A helical minibinder against exosome component Rrp4

A binder for this site on Rrp4, an RNA-binding subunit of the exosome, had to solve a problem of mixed chemistry. The surface was built largely from loops, with nonpolar side chains lying among charged groups and exposed backbone. Covering nonpolar groups is generally favorable, whereas polar groups stripped of water need new partners.

The target sequence was: MIKKEKEPITQEDSNEITSSDGKIENSKRDIVVPGEIIAKGEDFLPGEGTIRDGEEIVAVRYGLLDKSERLLKIIPMKGVYIPRKGNTIIGMVTDITLNGWFVDINSPYNSFLTIKECSAYVPRGRDLSDYYKVGDFLTAKVLALRGKVYDLTMKESKSLHKISDGLIIVVNPHAVPRIIGRGGSMIGMIKEETETNITVGQNGLIWIKGKEDDMEILAKDAIEFIAKKPFVDGLTESVKEFLEKRKNK

The starting binder, with 70 residues and three helices, was: MTKKEIKKELKEQIELFKEVYDDLDDLDDDDKDLYMRKGFIQFIELMSGIKFDYKELKEYFKLFKKLYNE

Predicted structure:
């Protein structure tokens, strides 16, 4: 379970920073990347995940920037996905309320699907667990942040639905571009070689469905092969060879 | 890998990232910056077999940001 999603810098502290605090270069964003200069001057102190380089404080890890008085540190993120409006994701229902469903989307941020946004019409008085229950997977699109929770919708496309069969796997969301490939060439080759349908959520969850379990597992293994590789010259050829070896056994 | 090879791969990953997310021109400035950062994280994870010190990370993030916005 992802811990509380409170912002690392309180609104009141941000608004009342004294003139002696110096400048925070990334004050509009909670998220920092390695190599990013996050502060300048001597008024701030480097904490975990940062290093001082002369008058600069530099992030050396990915995560959420946390400022406590003058101390700047980076809190590691559970669930690497940072939601953005319009992203298509695959999520898992984690809780049911009177008004809808909480959905885990592989993110430190909570997300919520209201009754009005689900894929079906829910008549008055119906038990919401008849539609989606805890543990169900679904595809949805991310809407805007509302308070501390991202709203989801399943209304924008008929392809947004509850998943009831096939395999669900999780990869690092940052591997998604390599898995898809230019022009969809990588994922297209995998689909053809394994005779499967594959939906890649932008949050790193991937749904695989085919006629045969062995081919679904082969597709999974190919995707995980890609996701685990650091730099590999000729990745497409490596994946093709991987698939051919497995199929010829 | 050499620095030349790393910089070549950086350019290639920017092109791949932009192709996969082909609606990037429709984003507002905050979302464009977020996607640029996602692209850089992808590059760092692709290169996870290489240990970058913080000075290299600064250099490559600055270069990535410049090339991404080109």
């Amino acid at each position: 379970m992802i811990k509380k999603e409170k912002e690392p810098i309180t609104q009141e502290d941000s608004n009342e920073i004294t003139s002696s605090d110096g400048k925070i270069e990334n004050s509009k964003r909670d998220i920092v990347v390695p190599g990013e200069i996050i502060a300048k001057g001597e008024d701030f102190l480097p904490g975990e995940g940062t290093i001082r380089d002369g008058e600069e404080i530099v992030a050396v890890r990915y995560g959420l920037l946390d400022k406590s008085e003058r101390l700047l540190k980076i809190i590691p993120m559970k669930g690497v996905y940072i939601p953005r409006k319009g992203n298509t994701i695959i999520g898992m229902v984690t809780d049911i309320t009177l008004n809808g469903w909480f959905v885990d989307i592989n993110s430190p941020y909570n997300s919520f699907l209201t009754i009005k946004e689900c894929s079906a019409y829910v008549p008055r008085g119906r038990d919401l667990s008849d539609y989606y229950k805890v543990g169900d997977f679904l595809t949805a699109k991310v809407l805007a942040l509302r308070g501390k929770v991202y709203d989801l919708t399943m209304k924008e496309s008929k392809s947004l639905h509850k998943i009831s069969d096939g395999l669900i796997i999780v990869v690092n969301p940052h591997a998604v571009p390599r898995i898809i490939g230019r022009g969809g060439s990588m994922i297209g080759m995998i689909k053809e070689e394994t005779e499967t349908n594959i939906t890649v959520g932008q949050n790193g969850l991937i749904w695989i469905k085919g006629k045969e379990d062995d081919m679904e597992i082969l597709a999974k293994d190919a995707i995980e092969f890609i996701a685990k590789k650091p730099f590999v010259d000729g990745l497409t050829e490596s994946v093709k060879e991987f698939l051919e070896k497995r199929k010829n056994k | 890998m050499t620095k030349k090879e790393i910089k070549k791969e950086l350019k290639e990953q920017i092109e791949l990232f932009k192709e996969v997310y082909d609606d990037l021109d429709d984003l507002d400035d905050d979302d464009k910056d977020l996607y640029m950062r996602k692209g850089f994280i992808q590059f760092i994870e692709l290169m996870s077999g290489i240990k970058f010190d913080y000075k290299e990370l600064k250099e490559y993030f600055k270069l990535f940001k410049k090339l991404y916005n080109e």

Binding was never measured, and all structures and outcomes described here were computed predictions. Each candidate was made by mutating the working design, the best binder up to that point, and was compared with it.

1. With Leu16 to Asp, Leu57 to Asn and Lys62 to Met, predicted association deteriorated. Binder Leu16 had rested on target Pro177, Gly181 and Arg182, and Leu57 on target Pro34, while Lys62 had only grazed target Ile37. The candidate could not be placed reliably. Making two interface leucines polar was a plausible cause, although no mutation was isolated.

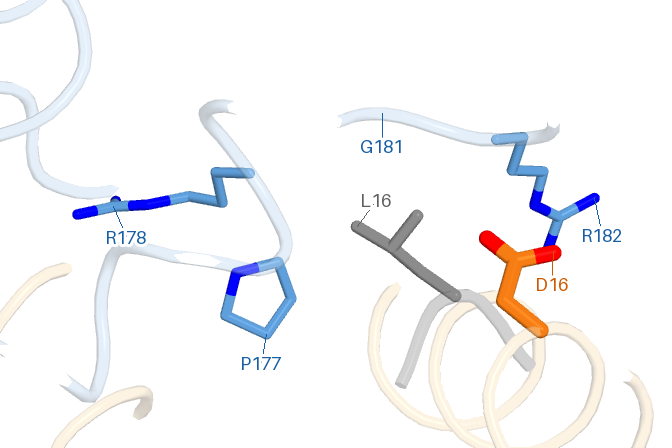
Leu16 to Asp, laid onto the earlier pose near target Pro177 and Arg182, with the old side chain gray, the new one orange and target residues blue. Here and below, any dashes link polar atoms that lie close in one sampled model; the text goes by what most predictions agree on, which may be fewer bonds.

2. The Leu34 to Lys candidate was predicted to bind worse. Leu34, in binder helix 2, had only brushed target Arg29 and Ile82, and the mutant had no dependable pose. Repulsion between lysine and that arginine was possible, but such light contacts did not settle the cause.

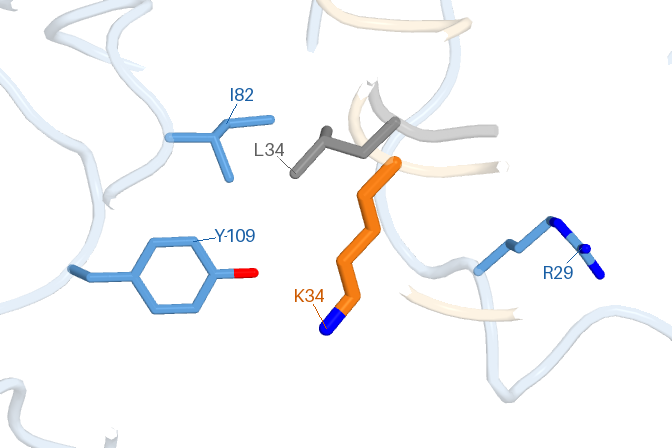
Leu34 to Lys, with target Arg29, Ile82 and Tyr109.

3. On changing Leu57 to Glu, modelled binding went down. The leucine in binder helix 3 had lain against target Pro34, and no convincing complex emerged without it. Both asparagine and glutamate had now appeared here in weaker-ranked candidates, suggesting that the proline ring needed a nonpolar partner.

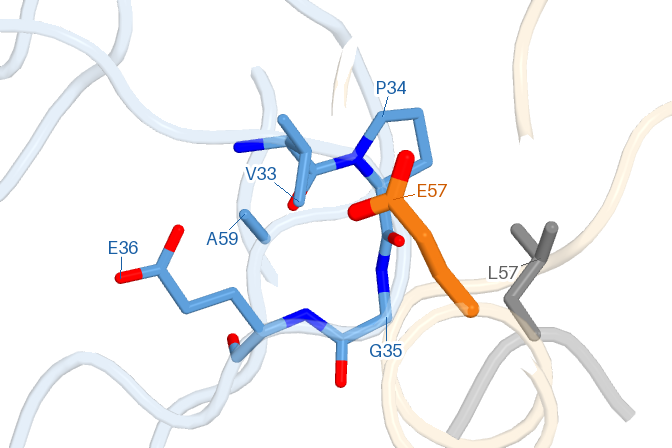
Leu57 to Glu, laid onto the earlier pose near target Val33, Pro34 and Glu36.

4. With Leu34 to Lys and Glu45 to Ile installed, the binder was expected to be inferior. Binder Glu45 had hydrogen-bonded to target Asn172 and His174, which isoleucine's side chain could not do, and the new pose was uncertain. The lysine had been unfavorable alone, however, so the isoleucine could not be blamed.

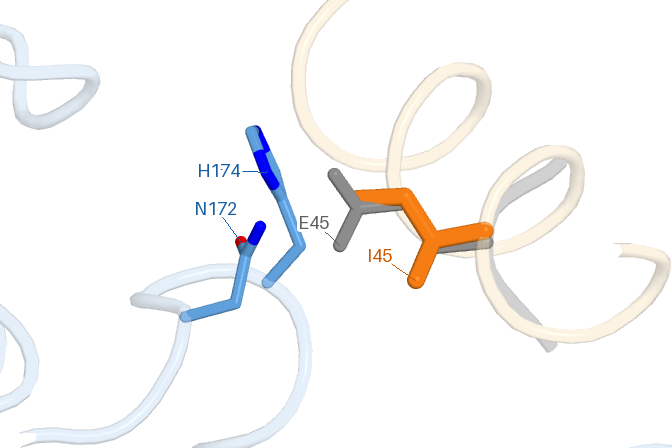
Glu45 to Ile, with target Asn172 and His174.

5. Glu45 to Leu neither helped nor hurt predicted binding. Leucine exchanged the hydrogen bonds to target Asn172 and His174 for packing against the same residues, and binder Lys38 also reached that histidine. Packing apparently offset the lost bonds, but the working design kept glutamate.

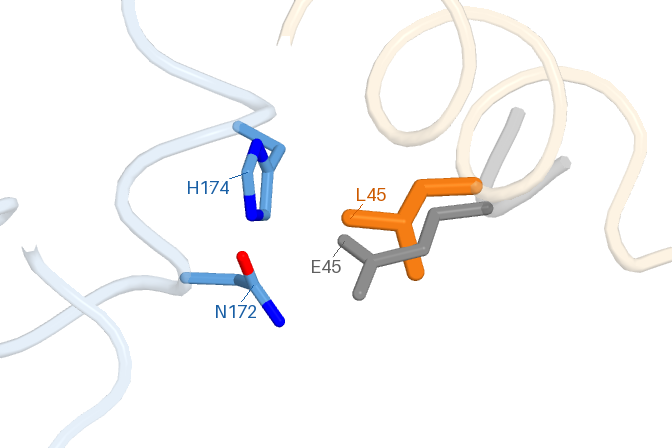
Glu45 to Leu, with target Asn172 and His174.

6. The candidate with Phe17 to Met and Ile41 to Thr was predicted to be the weaker binder. Phe17 had covered target Pro177, and Ile41 had sat among target Val33, Tyr62 and His174. No reliable pose remained. Either losing the aromatic ring or bringing a hydroxyl into a largely nonpolar contact could have been responsible.

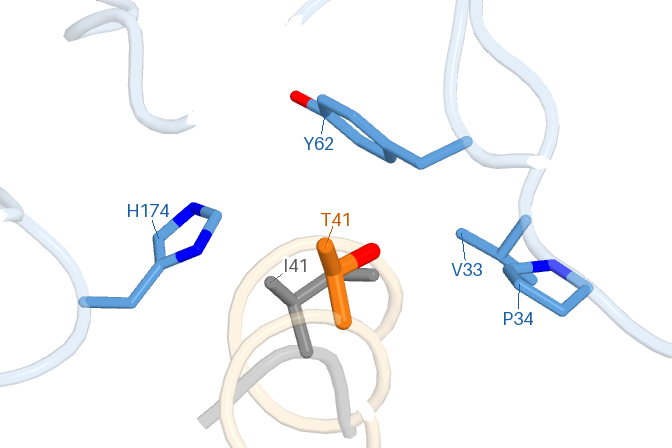
Ile41 to Thr, with target Val33, Pro34, Tyr62 and His174.

7. With Lys58 to Tyr, computed association improved greatly, and this candidate became the working design. The lysine in binder helix 3 had touched target Gly35, Ile37 and Val58 and formed salt bridges with target Asp53 and Glu56. Tyrosine instead lay along the target loop of Pro34, Gly35 and Glu36. Glycine leaves the backbone accessible, so a flat ring probably gained more there than the salt bridges had supplied. The pose also shifted, bringing binder Leu34 onto target Ile31, and binder Ile44 and Glu45 to target Tyr62.

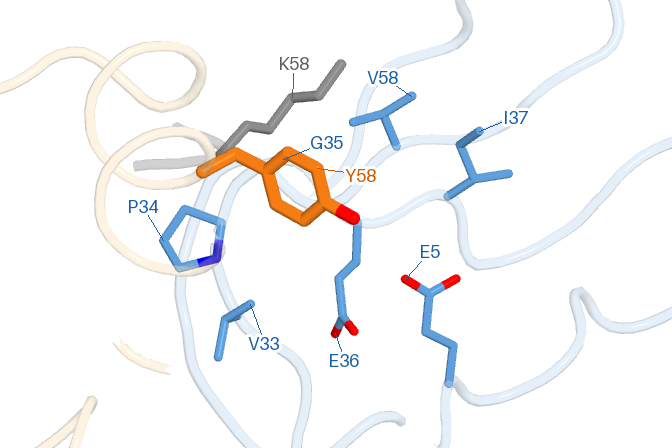
Lys58 to Tyr, with target Pro34, Gly35, Glu36 and Ile37.

8. The combination of Glu9 to Lys, Glu19 to Arg and Leu46 to Lys was predicted to bind worse. Glu9 had touched target Phe231, Glu19 had engaged target Arg182 and the Gly183 backbone, and Leu46 had rested on target Arg178, Pro230 and Phe231. In the altered pose, neither lysine held a contact, and the arginine merely skimmed target Phe231 and Asp233. Added positive charge probably suited this arginine-bearing region poorly.

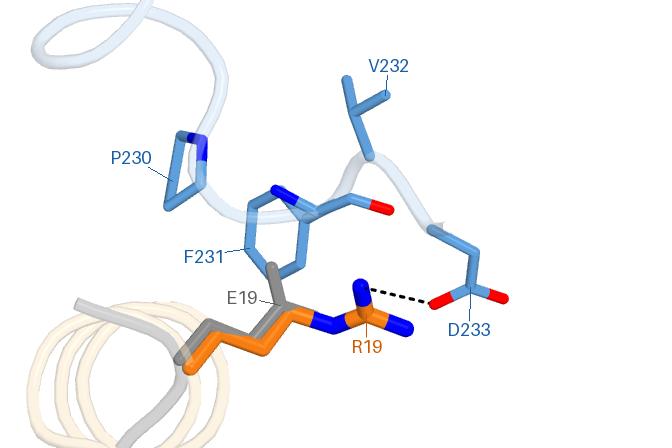
Glu19 to Arg, with the old binder laid onto the new pose near target Phe231 and Asp233.

9. On changing Glu15 to Lys and Tyr58 to Leu, modelled binding fell steeply. Binder Glu15 had paired with target Arg182, and the tyrosine had covered target Pro34 through Glu36. The candidate found no trustworthy placement, which could have reflected the charge reversal, the missing ring or both.

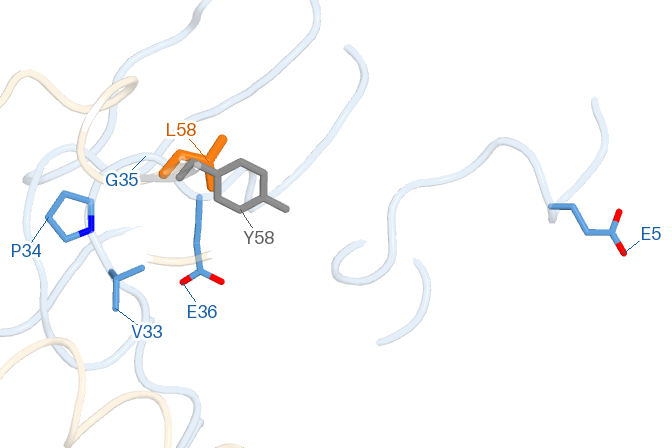
Tyr58 to Leu, with target Val33, Pro34, Gly35 and Glu36.

10. With Gln42 to Met installed, the binder was predicted to be about equivalent and was not adopted. Methionine kept the contact with target His174 and added target Pro177, while binder Tyr35 lost its hydrogen bond to target Asn87. Gain and loss may have cancelled.

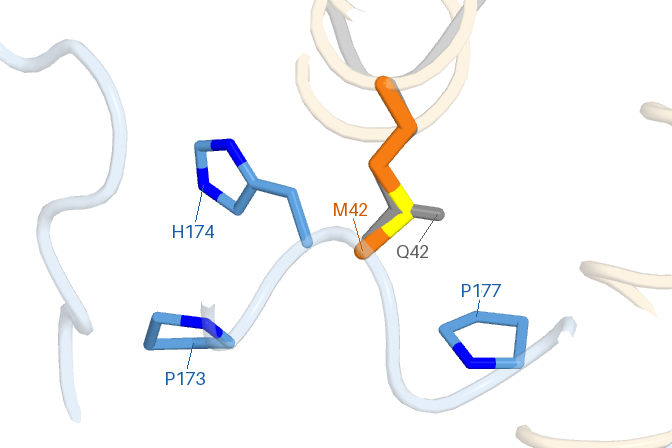
Gln42 to Met, with target Pro173, His174 and Pro177.

11. Together, Phe17 to Tyr, Asp22 to Gly and Gln42 to Met helped predicted binding, and all three were carried forward. Binder position 17 had no persistent contact before or after, position 42 stayed on target His174, and Gly22 newly brushed target Arg84. Hydrogen bonds appeared from the backbone of binder Val20 to target Gln202, and from that of binder Tyr21 and Asp23 to target Arg84, although binder Glu15 lost its salt bridge and Tyr35 its bond to target Asn87. Glycine's flexibility may have let the binder loop settle, but its share was not isolated.

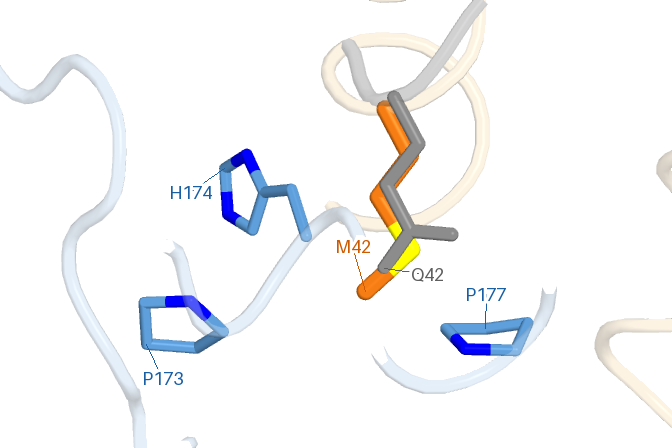
Gln42 to Met in this candidate, with target Pro173, His174 and Pro177.

12. Against the working design, the candidate with Leu27 to Tyr and Tyr54 to Ser was modelled as a much weaker binder. Tyr27 made fuller contact with target Arg84 than leucine had, and bonded to the target Lys85 backbone. Ser54, however, offered a hydrogen bond to the target Thr50 backbone where tyrosine had covered target Pro34, Ile51, Val58 and Val60. The binder moved, losing its backbone bonds to target Arg84. Uncovering the nonpolar patch seemed the likelier cause.

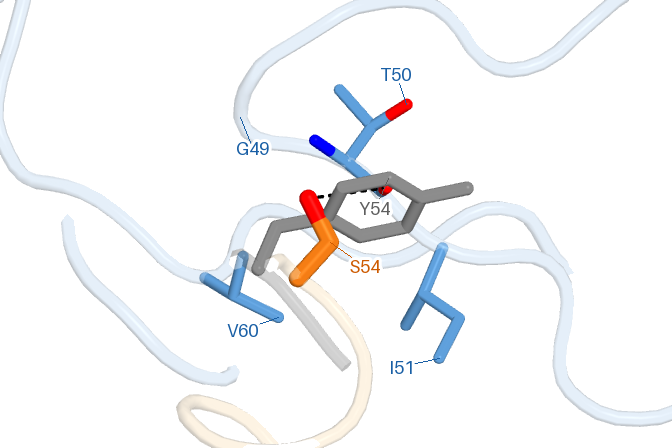
Tyr54 to Ser, with the old binder laid onto the new pose near target Thr50, Ile51 and Val60.

13. With Glu15 to Arg, predicted association held, and the working design was unchanged. Glutamate had by now only grazed target Arg182. Arginine lay against it despite their like charges, while binder Glu12 supplied a salt bridge to the same residue, perhaps in compensation.

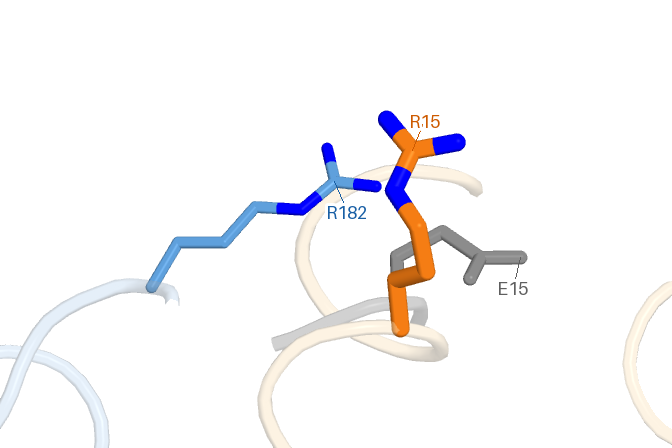
Glu15 to Arg, with target Arg182.

14. The candidate with Lys38 to Leu, Glu45 to Lys and Tyr58 to Met was predicted to bind far worse. Lys38 had scarcely met target Tyr81 and Ile82, but Glu45 had hydrogen-bonded to target Tyr62, Asn172, His174 and the Gly79 backbone, and Tyr58 had spanned target Val33 through Glu36. No credible pose emerged, plausibly because the polar network, the aromatic contact or both were disrupted.

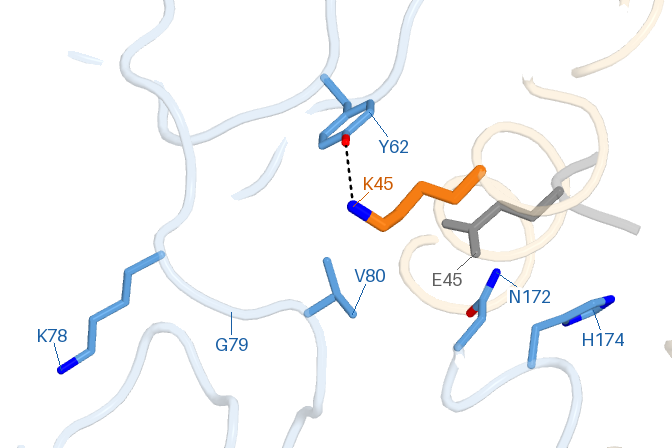
Glu45 to Lys, with target Tyr62, Lys78, Gly79, Asn172 and His174.

15. On changing Leu16 to Glu and Leu27 to Asp, computed binding dropped sharply. Leu16 had fitted against target Pro177, Arg178, Gly181 and Arg182, whereas glutamate made only glancing contacts. Asp27 lost the leucine's light touch on target Arg84, and the pose shifted. Nearby arginines did not rescue these acids, suggesting that nonpolar fit mattered more here than opposite charge.

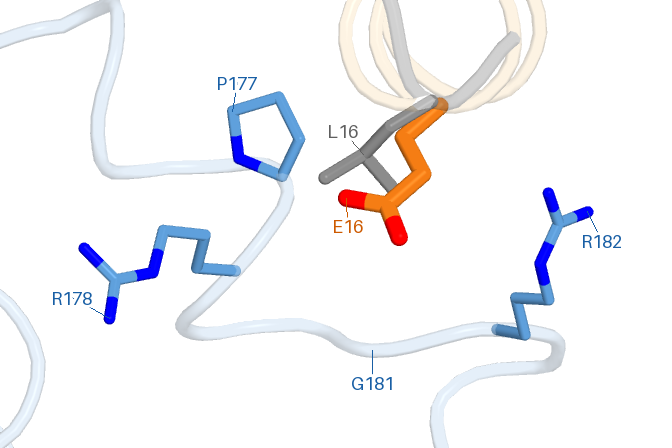
Leu16 to Glu, with target Pro177, Arg178, Gly181 and Arg182.

16. With Lys38 to Leu and Ile41 to Val installed, the binder was predicted to be far superior, and both mutations were kept. Leucine settled on target Ile31, replacing lysine's marginal contacts with target Tyr81 and Ile82, while valine preserved the packing on target Tyr62 and Met77. Binder Tyr17 gained contact with target Pro177, Tyr35 packed against target Pro83, and the Gly22 backbone bonded to target Arg84. Removing a charge and trimming a neighboring side chain may have seated helix 2 better, though their contributions were not separated.

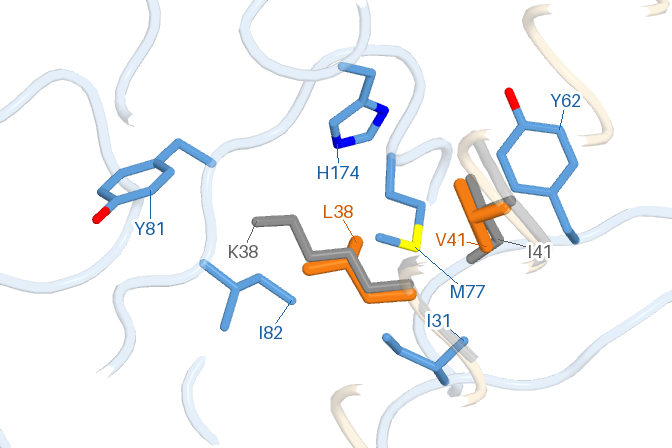
Lys38 to Leu and Ile41 to Val, with target Ile31, Tyr62, Met77 and Ile82.

Candidate 16 was the best overall, with a confidently modelled interface and far better predicted binding than the start. It carried Phe17 to Tyr, Asp22 to Gly, Lys38 to Leu, Ile41 to Val, Gln42 to Met and Lys58 to Tyr.

Its sequence was: MTKKEIKKELKEQIELYKEVYGDLDDLDDDDKDLYMRLGFVMFIELMSGIKFDYKELYEYFKLFKKLYNE

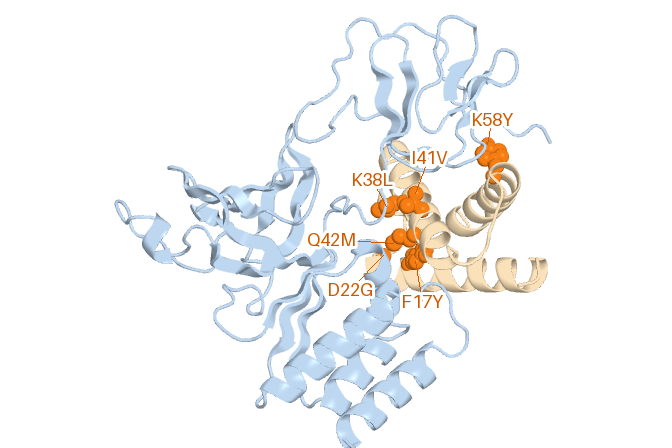
The final complex, with the target pale blue, the binder pale orange and side chains differing from the start as orange spheres.

The predictions favored broad nonpolar cover of the target loop from Ile31 to Glu36. The clearest evidence supported an aromatic ring at binder position 58 and leucine at 57, accompanied by Tyr54 and the aliphatic Leu34, Leu38 and Val41. Across the site, they favored binder Leu16 against target Pro177 and binder Leu46 against target Phe231. Polar recognition came from a glycine-containing binder loop offering its backbone to target Arg84, from binder Glu19 beside target Arg182, and from binder Glu45, although leucine had served about equally there in the earlier pose.

The predictions disfavored charged or polar replacements for the interface leucines, and combinations that removed the helix 3 tyrosines or put positive charge at binder positions 19, 45 and 46. Binder position 15, by contrast, tolerated either glutamate or arginine.